The starting design is an antibody Fv that sits across helices and strands of a ubiquinone-binding protein from Gammaproteobacteria. All structures and binding effects described here are model predictions, not experimental findings.

Target: MAHSVQRSALVHYSAQQMFDLVNDIEAYPQYMDGCVGAKILRCEADWLEARLDLQKAGVTQSFITRNHLQPPTTMTMTLVDGPFSKLHGCWRFTPLSDTACKVSFELEFEMKNRLLGMAVGKLFEAVANRQVDALCARAQTVYGRIE

Starting design: VH: QVQLQESGPGLVAPSQSLSITCTVSGFSLAFFSVNWVRQPPGKGLEWLGMIYGSGTTFYNSALKSRLSISKDNSKSQVFLKMNSLHTDDTARYYCARKEYGSLGYWGQGTTVTVSS VL: DIVLTQSPASLSASVGETVTITCRASGNVEKGLAWYQQKQGKSPQLLVYYISKLADGVPSRFSGSGSGTQYSLKINSLQPDDFGSYYCQHTVGRFTFGGGTKLEIK

Predicted starting complex, target first:
Amino acid sequence: MAHSVQRSALVHYSAQQMFDLVNDIEAYPQYMDGCVGAKILRCEADWLEARLDLQKAGVTQSFITRNHLQPPTTMTMTLVDGPFSKLHGCWRFTPLSDTACKVSFELEFEMKNRLLGMAVGKLFEAVANRQVDALCARAQTVYGRIE
Amino acid sequence: QVQLQESGPGLVAPSQSLSITCTVSGFSLAFFSVNWVRQPPGKGLEWLGMIYGSGTTFYNSALKSRLSISKDNSKSQVFLKMNSLHTDDTARYYCARKEYGSLGYWGQGTTVTVSS
Amino acid sequence: DIVLTQSPASLSASVGETVTITCRASGNVEKGLAWYQQKQGKSPQLLVYYISKLADGVPSRFSGSGSGTQYSLKINSLQPDDFGSYYCQHTVGRFTFGGGTKLEIK
């Protein structure tokens, strides 16, 4: 079963501000519902690998992505390891002005196991659908502005 | 083997500027933020500011008019500059890197005394 | 900026006792609340992150808890090595420290 998530929002924060928040990966457990752990595992010139730990109802699933960075506009995520047969995601921050941008999030994934994928896949999709709203709320807390 | 090491002037006169260098190893400044924290003798910890991998900076609101944080990624160095020094700026100055979103790696600190 | 009010400012206790240090936030720190230990003459060391997760190598007699604006660090069965200063910190935007708690042997 394939899952697809697409969300966007207009925010009164610059593309650089929103990129910096998304790239602050080890802060995700502080504000993203369902995320209980995050760790940057290694870095190279234009990419990093990170592990995320998601938990709901006592069940924890971990996965590793390789994130390719084109600051301040783009972060692309591809699967390194996890319960997925396929995972690809993209954050995009399209500048509207020096102080505003469009935040876009796309994620496509498919679970390895059909039976586990019915429950766990719905959990991942639910967490992913809330990512843009969580990021926008985090921006208000970190940067202090009301949009 | 993440390491951070501060290097500073030791003694500085009031009204002059302070410059401290944090030399890092075991991680890339392009991807990790570095934070500056100070501690006056016998006092608590005070966060001064940070620089993101992107080069974006945040500063302590009370001090930001006097602070500047910059870096040179190719030299693995982060720089703290503070202008218009007072004797109250006498402190041990630390650089630190995040782990799990909190300051998990610290340098040993360098003491700066502001005295005439 | 969010202000962290830490109490008590100092505390005397004996080896084997259990102590609790509190940290009150003036605003929402989400789950970005950490605790540090600093021994005399040393750099601070991370004890607790994400409110309640123990850093690597930290004994289980340490525990963090809290929600909203009220947070605590509890140290069960104090050991001689536990005496020193303790700081809470929030990590949302600007990283503000509490005023500290000096834990001294009675």
């Amino acid at each position: 079963m394939a899952h697809s998530v697409q969300r966007s929002a207009l925010v009164h924060y610059s593309a650089q501000q929103m990129f910096d928040l998304v790239n602050d990966i080890e802060a995700y457990p502080q504000y993203m519902d369902g995320c209980v752990g995050a760790k940057i595992l290694r870095c190279e010139a234009d990419w990093l690998e990170a592990r995320l730990d998601l938990q709901k109802a006592g069940v924890t699933q971990s996965f590793i992505t390789r994130n390719h960075l084109q600051p301040p506009t783009t972060m692309t995520m591809t699967l390194v390891d996890g319960p997925f047969s396929k995972l690809h995601g993209c954050w995009r921050f399209t500048p509207l002005s020096d102080t505003a941008c469009k935040v876009s999030f796309e994620l496509e994934f498919e679970m390895k196991n059909r039976l586990l994928g019915m429950a766990v896949g719905k959990l991942f999709e639910a967490v992913a659908n809330r990512q843009v709203d969580a990021l926008c709320a985090r921006a208000q807390t970190v940067y202090g502005r009301i949009e | 083997q993440v390491q951070l090491q501060e290097s500073g002037p030791g003694l500085v006169a009031p009204s002059q500027s302070l410059s401290i260098t944090c030399t890092v190893s075991g991680f890339s400044l392009a991807f990790f933020s570095v934070n500056w924290v100070r501690q006056p003798p016998g006092k608590g910890l005070e966060w001064l500011g940070m620089i993101y991998g992107s080069g974006t900076t945040f500063y302590n609101s009370a001090l930001k008019s006097r602070l500047s944080i910059s870096k040179d990624n190719s030299k693995s160095q982060v720089f703290l500059k503070m202008n218009s020094l007072h004797t109250d700026d006498t402190a041990r100055y630390y650089c630190a890197r995040k782990e799990y979103g909190s300051l998990g790696y610290w340098g040993q600190g360098t003491t700066v005394t502001v005295s005439s | 900026d969010i202000v962290l009010t830490q109490s008590p400012a100092s505390l005397s206790a004996s080896v084997g006792e259990t102590v609790t240090i509190t940290c009150r936030a003036s605003g929402n720190v989400e789950k970005g609340l950490a605790w540090y230990q600093q021994k005399q003459g040393k750099s601070p060391q991370l004890l607790v992150y994400y409110i309640s997760k123990l850093a690597d190598g930290v004994p289980s007699r340490f525990s963090g808890s809290g929600s909203g604006t009220q947070y605590s660090l509890k140290i069960n069965s104090l050991q001689p090595d536990d005496f020193g200063s303790y700081y809470c910190q929030h990590t949302v935007g600007r990283f503000t420290f509490g005023g500290g708690t000096k834990l001294e042997i009675k």

Numbering runs sequentially along each chain rather than following an antibody scheme. Heavy-chain CDR-H1 rests on the target's strands, CDR-H2 meets target D20, V142 and Y143, and CDR-H3 pairs with the charges of target D24 and K39. The light chain gathers around target Q30 and R138. Each step modifies the parent, the best design so far.

## Step 1: light-chain 31

The substitution is K to P at light-chain position 31, where lysine lies against target Q30 and shares a backbone hydrogen bond with it. The predicted effect on binding is strongly unfavorable, so the parent stays. No reliable pose emerges. Proline lacks an amide hydrogen and restricts the backbone, so it may distort CDR-L1.

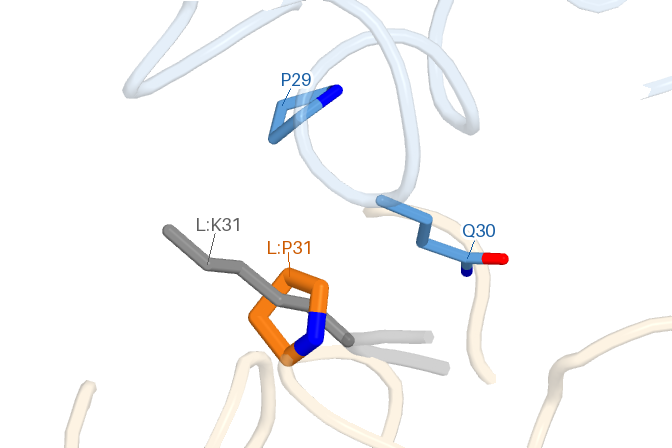
Light-chain K to P at position 31 near target P29 and Q30, with the old side chain gray, the new one orange and target residues blue. Dashes in these pictures mark polar contacts in a single prediction; a bond that most other predictions lack is treated as absent in the text.

## Step 2: heavy-chain 100

Next is Y to S at heavy-chain position 100. Tyrosine rests on target K39, and its backbone hydrogen-bonds to target E26. Incorporating serine is expected to leave affinity about the same, and it is not kept. The backbone bond survives, and a hydrogen bond to target K39 may compensate for the lost packing.

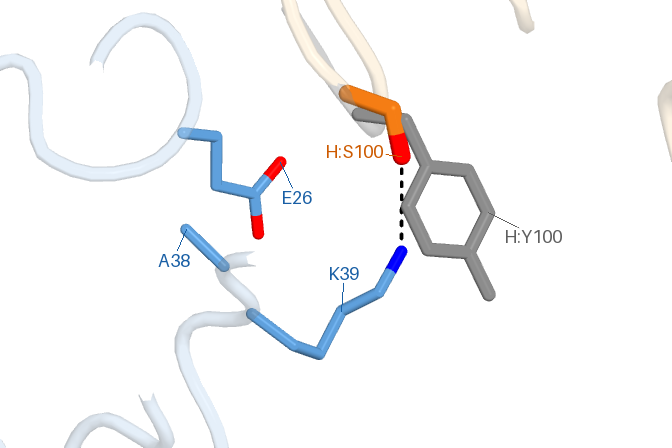
Heavy-chain Y to S at position 100, with target E26 and K39.

## Step 3: light-chain 30 and 50

This step pairs light-chain E to A at position 30 with Y to F at position 50. Glutamate forms a salt bridge with target R138, while tyrosine covers target P29 and Q30 and hydrogen-bonds to the E26 backbone. According to the prediction, the binder holds the target about as well, and the parent stays. The salt bridge and hydrogen bond vanish, as does the backbone bond of light-chain K31. Retained ring packing and a new contact between light-chain V92 and target R138 may offset this.

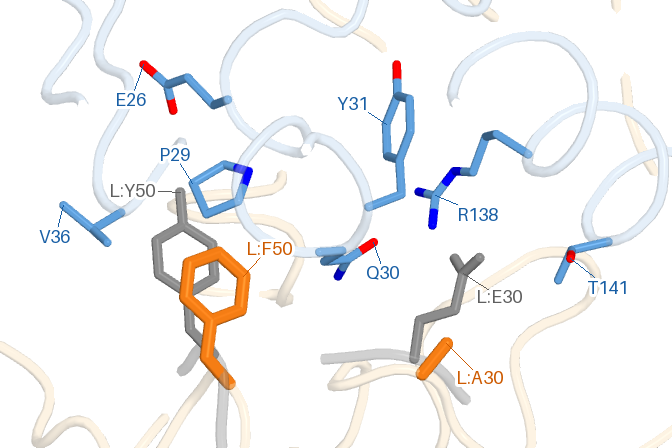
Light-chain E to A at position 30 and Y to F at position 50, with target E26, P29, Q30 and R138.

## Step 4: heavy-chain 54

S to A at heavy-chain position 54 replaces a serine that hydrogen-bonds to target D20. The computed effect on binding is favorable, and this design becomes the parent. Alanine nestles against target F19, the backbones of heavy-chain residues 54 to 56 bond to target D20, and heavy-chain Y52 reaches target D24. Removing the hydroxyl probably lets the loop cradle the carboxylate with its backbone.

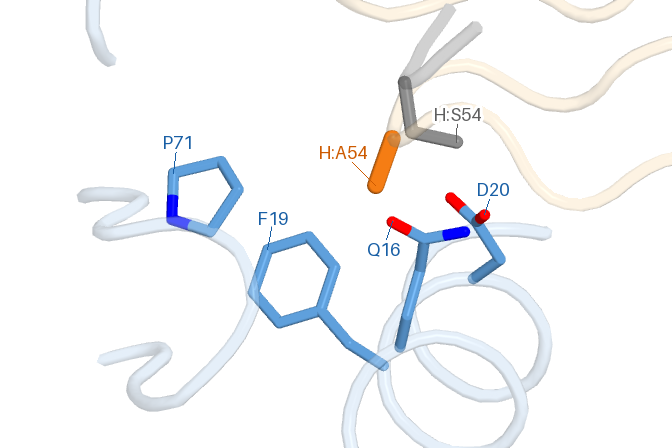
Heavy-chain S to A at position 54, with target F19 and D20.

## Step 5: heavy-chain 100

Y to F at heavy-chain position 100 removes the hydroxyl from the ring lying on target K39. Incorporating it makes little difference to predicted affinity, so tyrosine stays. The packing and the backbone bond to target E26 persist, suggesting that the hydroxyl contributes little.

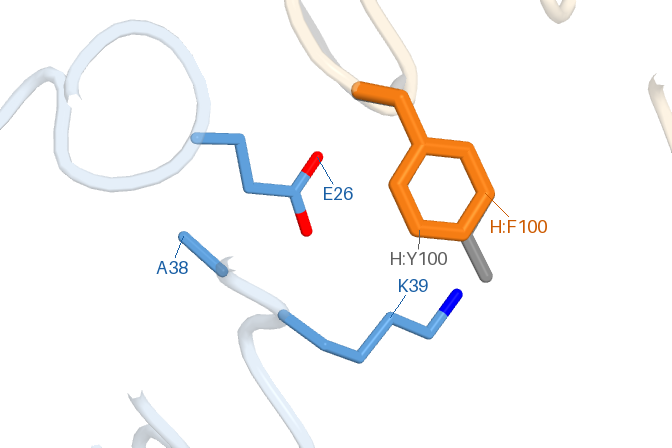
Heavy-chain Y to F at position 100, with target E26 and K39.

## Step 6: heavy-chain 58 and 101

The heavy chain takes F to I at position 58 and G to R at position 101. Phenylalanine contacts target V142 and Y143, and the glycine backbone bonds to target Q30. The model makes this binder far worse at holding the target, and both substitutions are dropped. There is no dependable pose to inspect. Arginine may crowd the interface, or the branched isoleucine may fit poorly, but neither is tested alone.

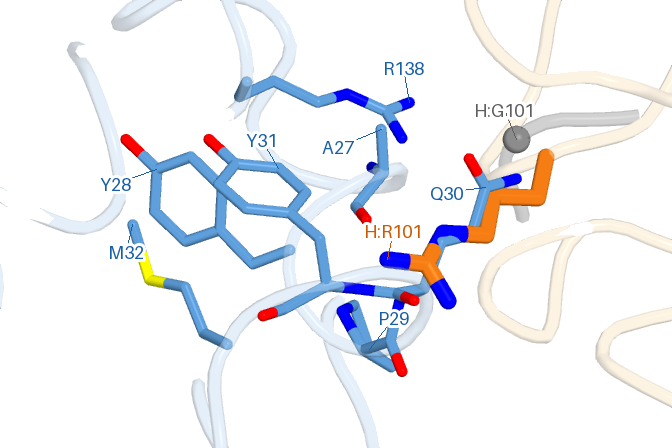
Heavy-chain G to R at position 101, laid onto the parent's pose near target Q30, Y31 and R138.

## Step 7: heavy-chain 98

K to R at heavy-chain position 98 changes the salt-bridge partner of target D24. The predicted effect on binding is roughly neutral, and lysine stays. Arginine keeps the bridge but approaches the positive target R138, which may cancel any benefit.

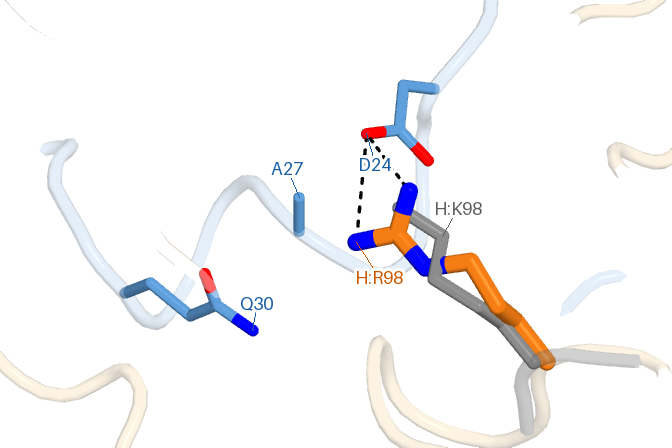
Heavy-chain K to R at position 98, with target D24, A27 and Q30.

## Step 8: light-chain 32 and 50

Here light-chain G to L at position 32 accompanies Y to N at position 50. Glycine grazes target Q30, and tyrosine engages target E26, P29 and Q30. Incorporating the pair is predicted to reduce affinity, so the parent stays. Leucine presses on target Q30, while asparagine finds no lasting partner. Target Q30 loses its bonds to heavy-chain G101 and light-chain K31, and target R138 loses its salt bridge. Added bulk may displace the loops, though the missing ring could also contribute.

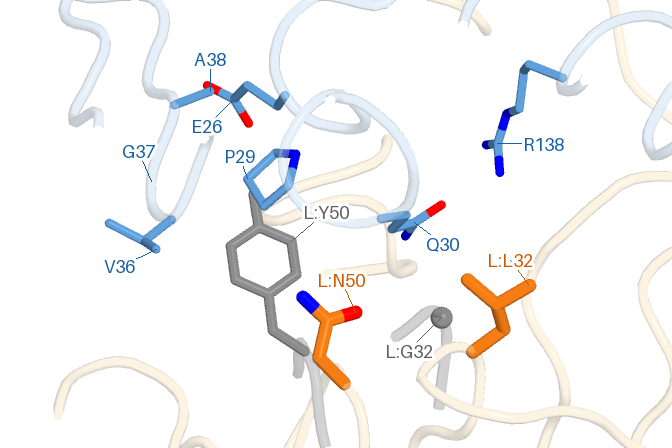
Light-chain G to L at position 32 and Y to N at position 50, with target E26, P29, Q30 and R138.

## Step 9: heavy-chain 56

The substitution is T to N at heavy-chain position 56. Threonine bonds to target D20 through both side chain and backbone, and leans on target Y143. According to the prediction, the binder's hold becomes much weaker, and threonine stays. Asparagine only skims the surface, and heavy-chain G55 also loses its bond to target D20. Threonine's compact pairing of hydroxyl and methyl probably seats the whole loop.

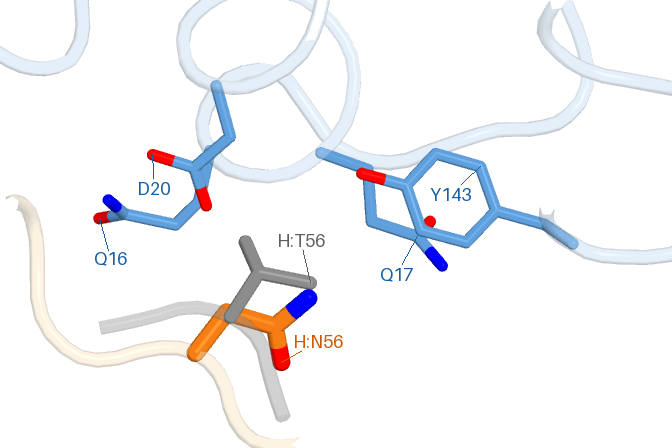
Heavy-chain T to N at position 56, with target Q16, Q17, D20 and Y143.

## Step 10: heavy-chain 52

Y to R at heavy-chain position 52 replaces a ring lying across target D20 and D24. The modelled effect on binding is unfavorable, so the parent stays. Arginine still touches target D20 and forms a salt bridge with D24, but heavy-chain G101 loses its bond to target Q30. The ring's shape seems more useful here than another charge pair.

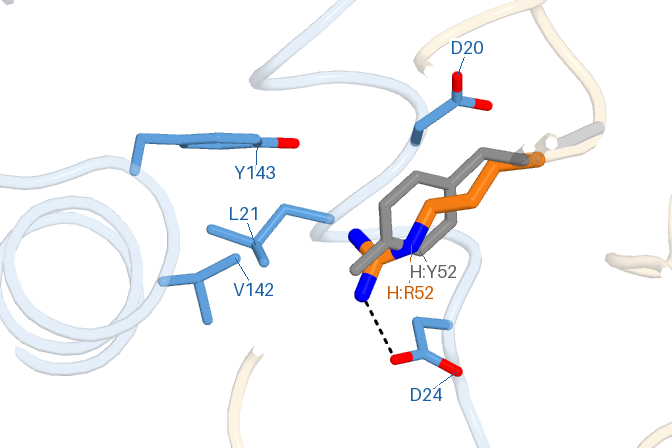
Heavy-chain Y to R at position 52, with target D20 and D24.

## Step 11: heavy-chain 54

Next is A to P at heavy-chain position 54, where alanine touches target F19 and its backbone bonds to target D20. Incorporating proline is expected to reduce affinity sharply, and alanine stays. Proline meets target Q16 instead, and heavy-chain positions 54 and 55 lose their bonds to target D20. The likely cause is that proline has no amide hydrogen to donate.

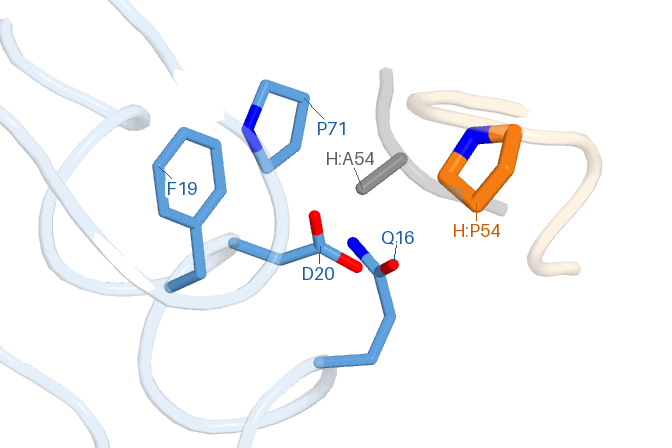
Heavy-chain A to P at position 54, with target Q16, F19 and D20.

## Step 12: heavy-chain 100 and light-chain 30

Heavy-chain Y to S at position 100 joins light-chain E to G at position 30. Tyrosine contacts target E26 and K39, and glutamate pairs with target R138. The prediction has the binder holding the target less well, so neither is kept. Serine retains the backbone bond, but glycine makes no stable contact, and light-chain K31 and V92 release target Q30 and T141, respectively. Since serine was tolerated in step 2 and alanine in step 3, glycine's flexibility is a plausible cause, though it is not isolated.

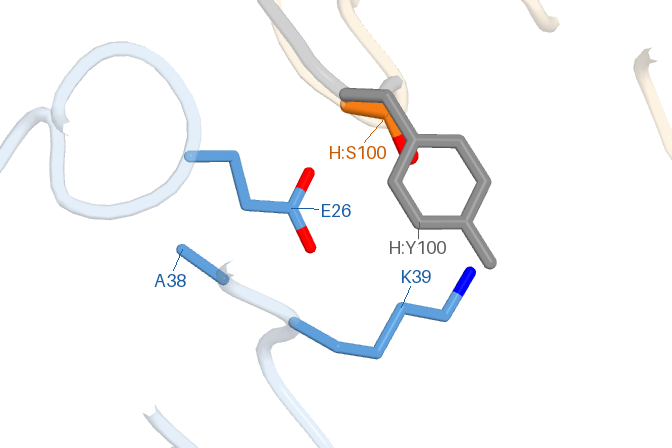
Heavy-chain Y to S at position 100, with target E26, A38 and K39.

## Step 13: heavy-chain 32 and 98

The heavy chain receives F to M at position 32 and K to R at position 98. Phenylalanine rests on target I40, and lysine pairs with target D24. The computed effect on binding is about nil, and the parent stays. Methionine touches target I40 and C43, and arginine preserves the salt bridge. Each appears to fill the old role, with gains and losses elsewhere roughly balancing.

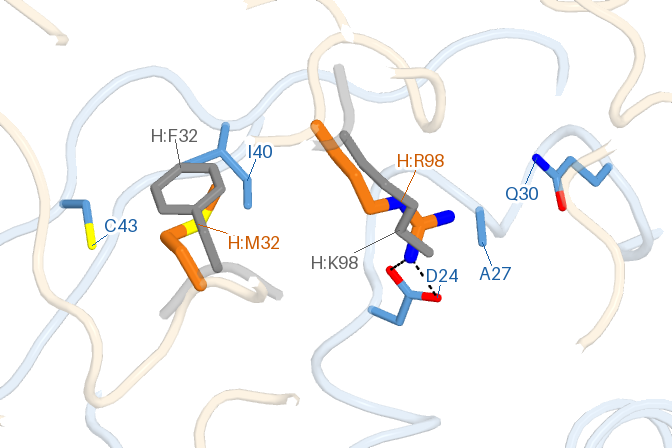
Heavy-chain F to M at position 32 and K to R at position 98, with target D24, I40 and C43.

## Step 14: heavy-chain 53 and 58

This step combines heavy-chain G to P at position 53 with F to L at position 58. Glycine brushes target D20, and phenylalanine covers target V142 and Y143. Incorporating both is predicted to boost affinity, and this design becomes the parent. Leucine covers the same patch, while proline makes only glancing contact with target D20 and N23. Heavy-chain F32 gains target C43 and light-chain E30 gains target Y31, although heavy-chain A54 leaves target F19. Proline may steady the loop, or leucine may fit better, and the contacts do not settle which.

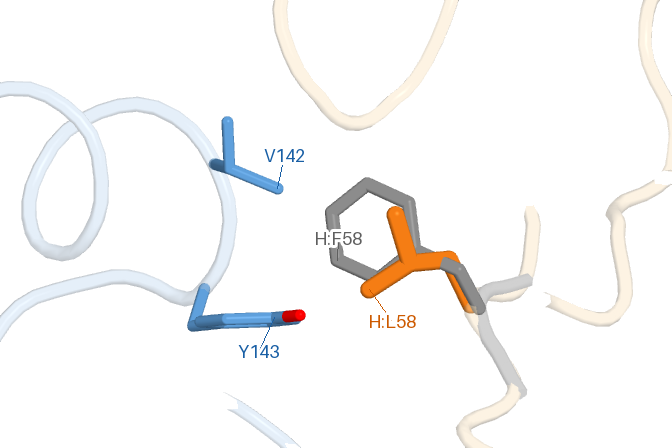
Heavy-chain F to L at position 58, with target V142 and Y143.

## Step 15: heavy-chain 101 and light-chain 50

Heavy-chain G to S at position 101 comes with light-chain Y to D at position 50. The glycine backbone bonds to target Q30, and tyrosine engages target E26, P29 and Q30. According to the prediction, the binder's hold is much the same, so the parent stays. Serine makes little contact, and the salt bridges to target K39 and R138 disappear. New hydrogen bonds may compensate, linking light-chain D50, E30 and K53 to target Q30, T141 and V36, respectively.

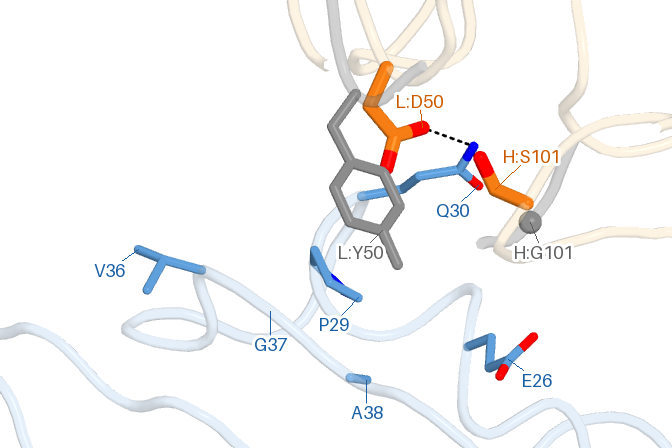
Heavy-chain G to S at position 101 and light-chain Y to D at position 50, with target E26, P29, Q30 and V36.

## What the predictions favor

The best design comes from step 14 and is predicted to bind far better than the start, with a confidently modelled interface. It carries heavy-chain G to P at position 53, S to A at position 54 and F to L at position 58.

Final design: VH: QVQLQESGPGLVAPSQSLSITCTVSGFSLAFFSVNWVRQPPGKGLEWLGMIYPAGTTLYNSALKSRLSISKDNSKSQVFLKMNSLHTDDTARYYCARKEYGSLGYWGQGTTVTVSS VL: DIVLTQSPASLSASVGETVTITCRASGNVEKGLAWYQQKQGKSPQLLVYYISKLADGVPSRFSGSGSGTQYSLKINSLQPDDFGSYYCQHTVGRFTFGGGTKLEIK

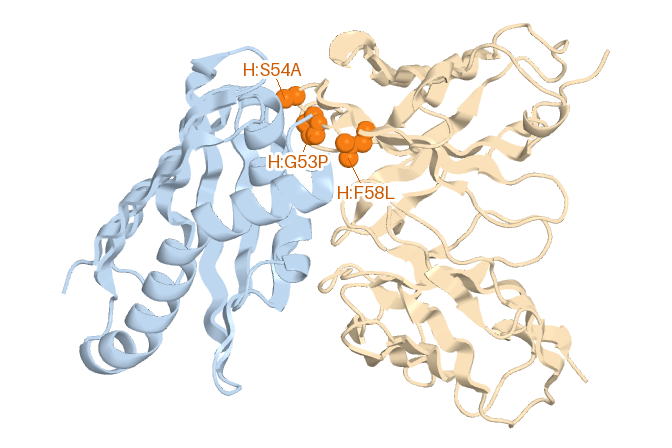
The final complex, with the target pale blue, the binder pale orange and side chains that differ from the start as orange spheres.

Above all, the predictions favor a CDR-H2 whose backbone wraps around target D20. On the heavy chain, that means alanine at 54, threonine at 56 and tyrosine at 52, with proline at 53 and leucine at 58 supported as a pair. Heavy-chain F31, never varied, and a hydrophobic residue at 32 cover the strands, while either lysine or arginine at 98 suits target D24. Heavy-chain position 100 bonds through its backbone and accepts serine or phenylalanine.

The predictions discourage proline where the backbone bonds to the target, as at heavy-chain 54 and light-chain 31, along with asparagine at heavy-chain 56 and arginine at heavy-chain 52. More tentatively, the paired substitutions favor keeping heavy-chain 101 and light-chain 32 small beside target Q30, and avoiding glycine at light-chain 30.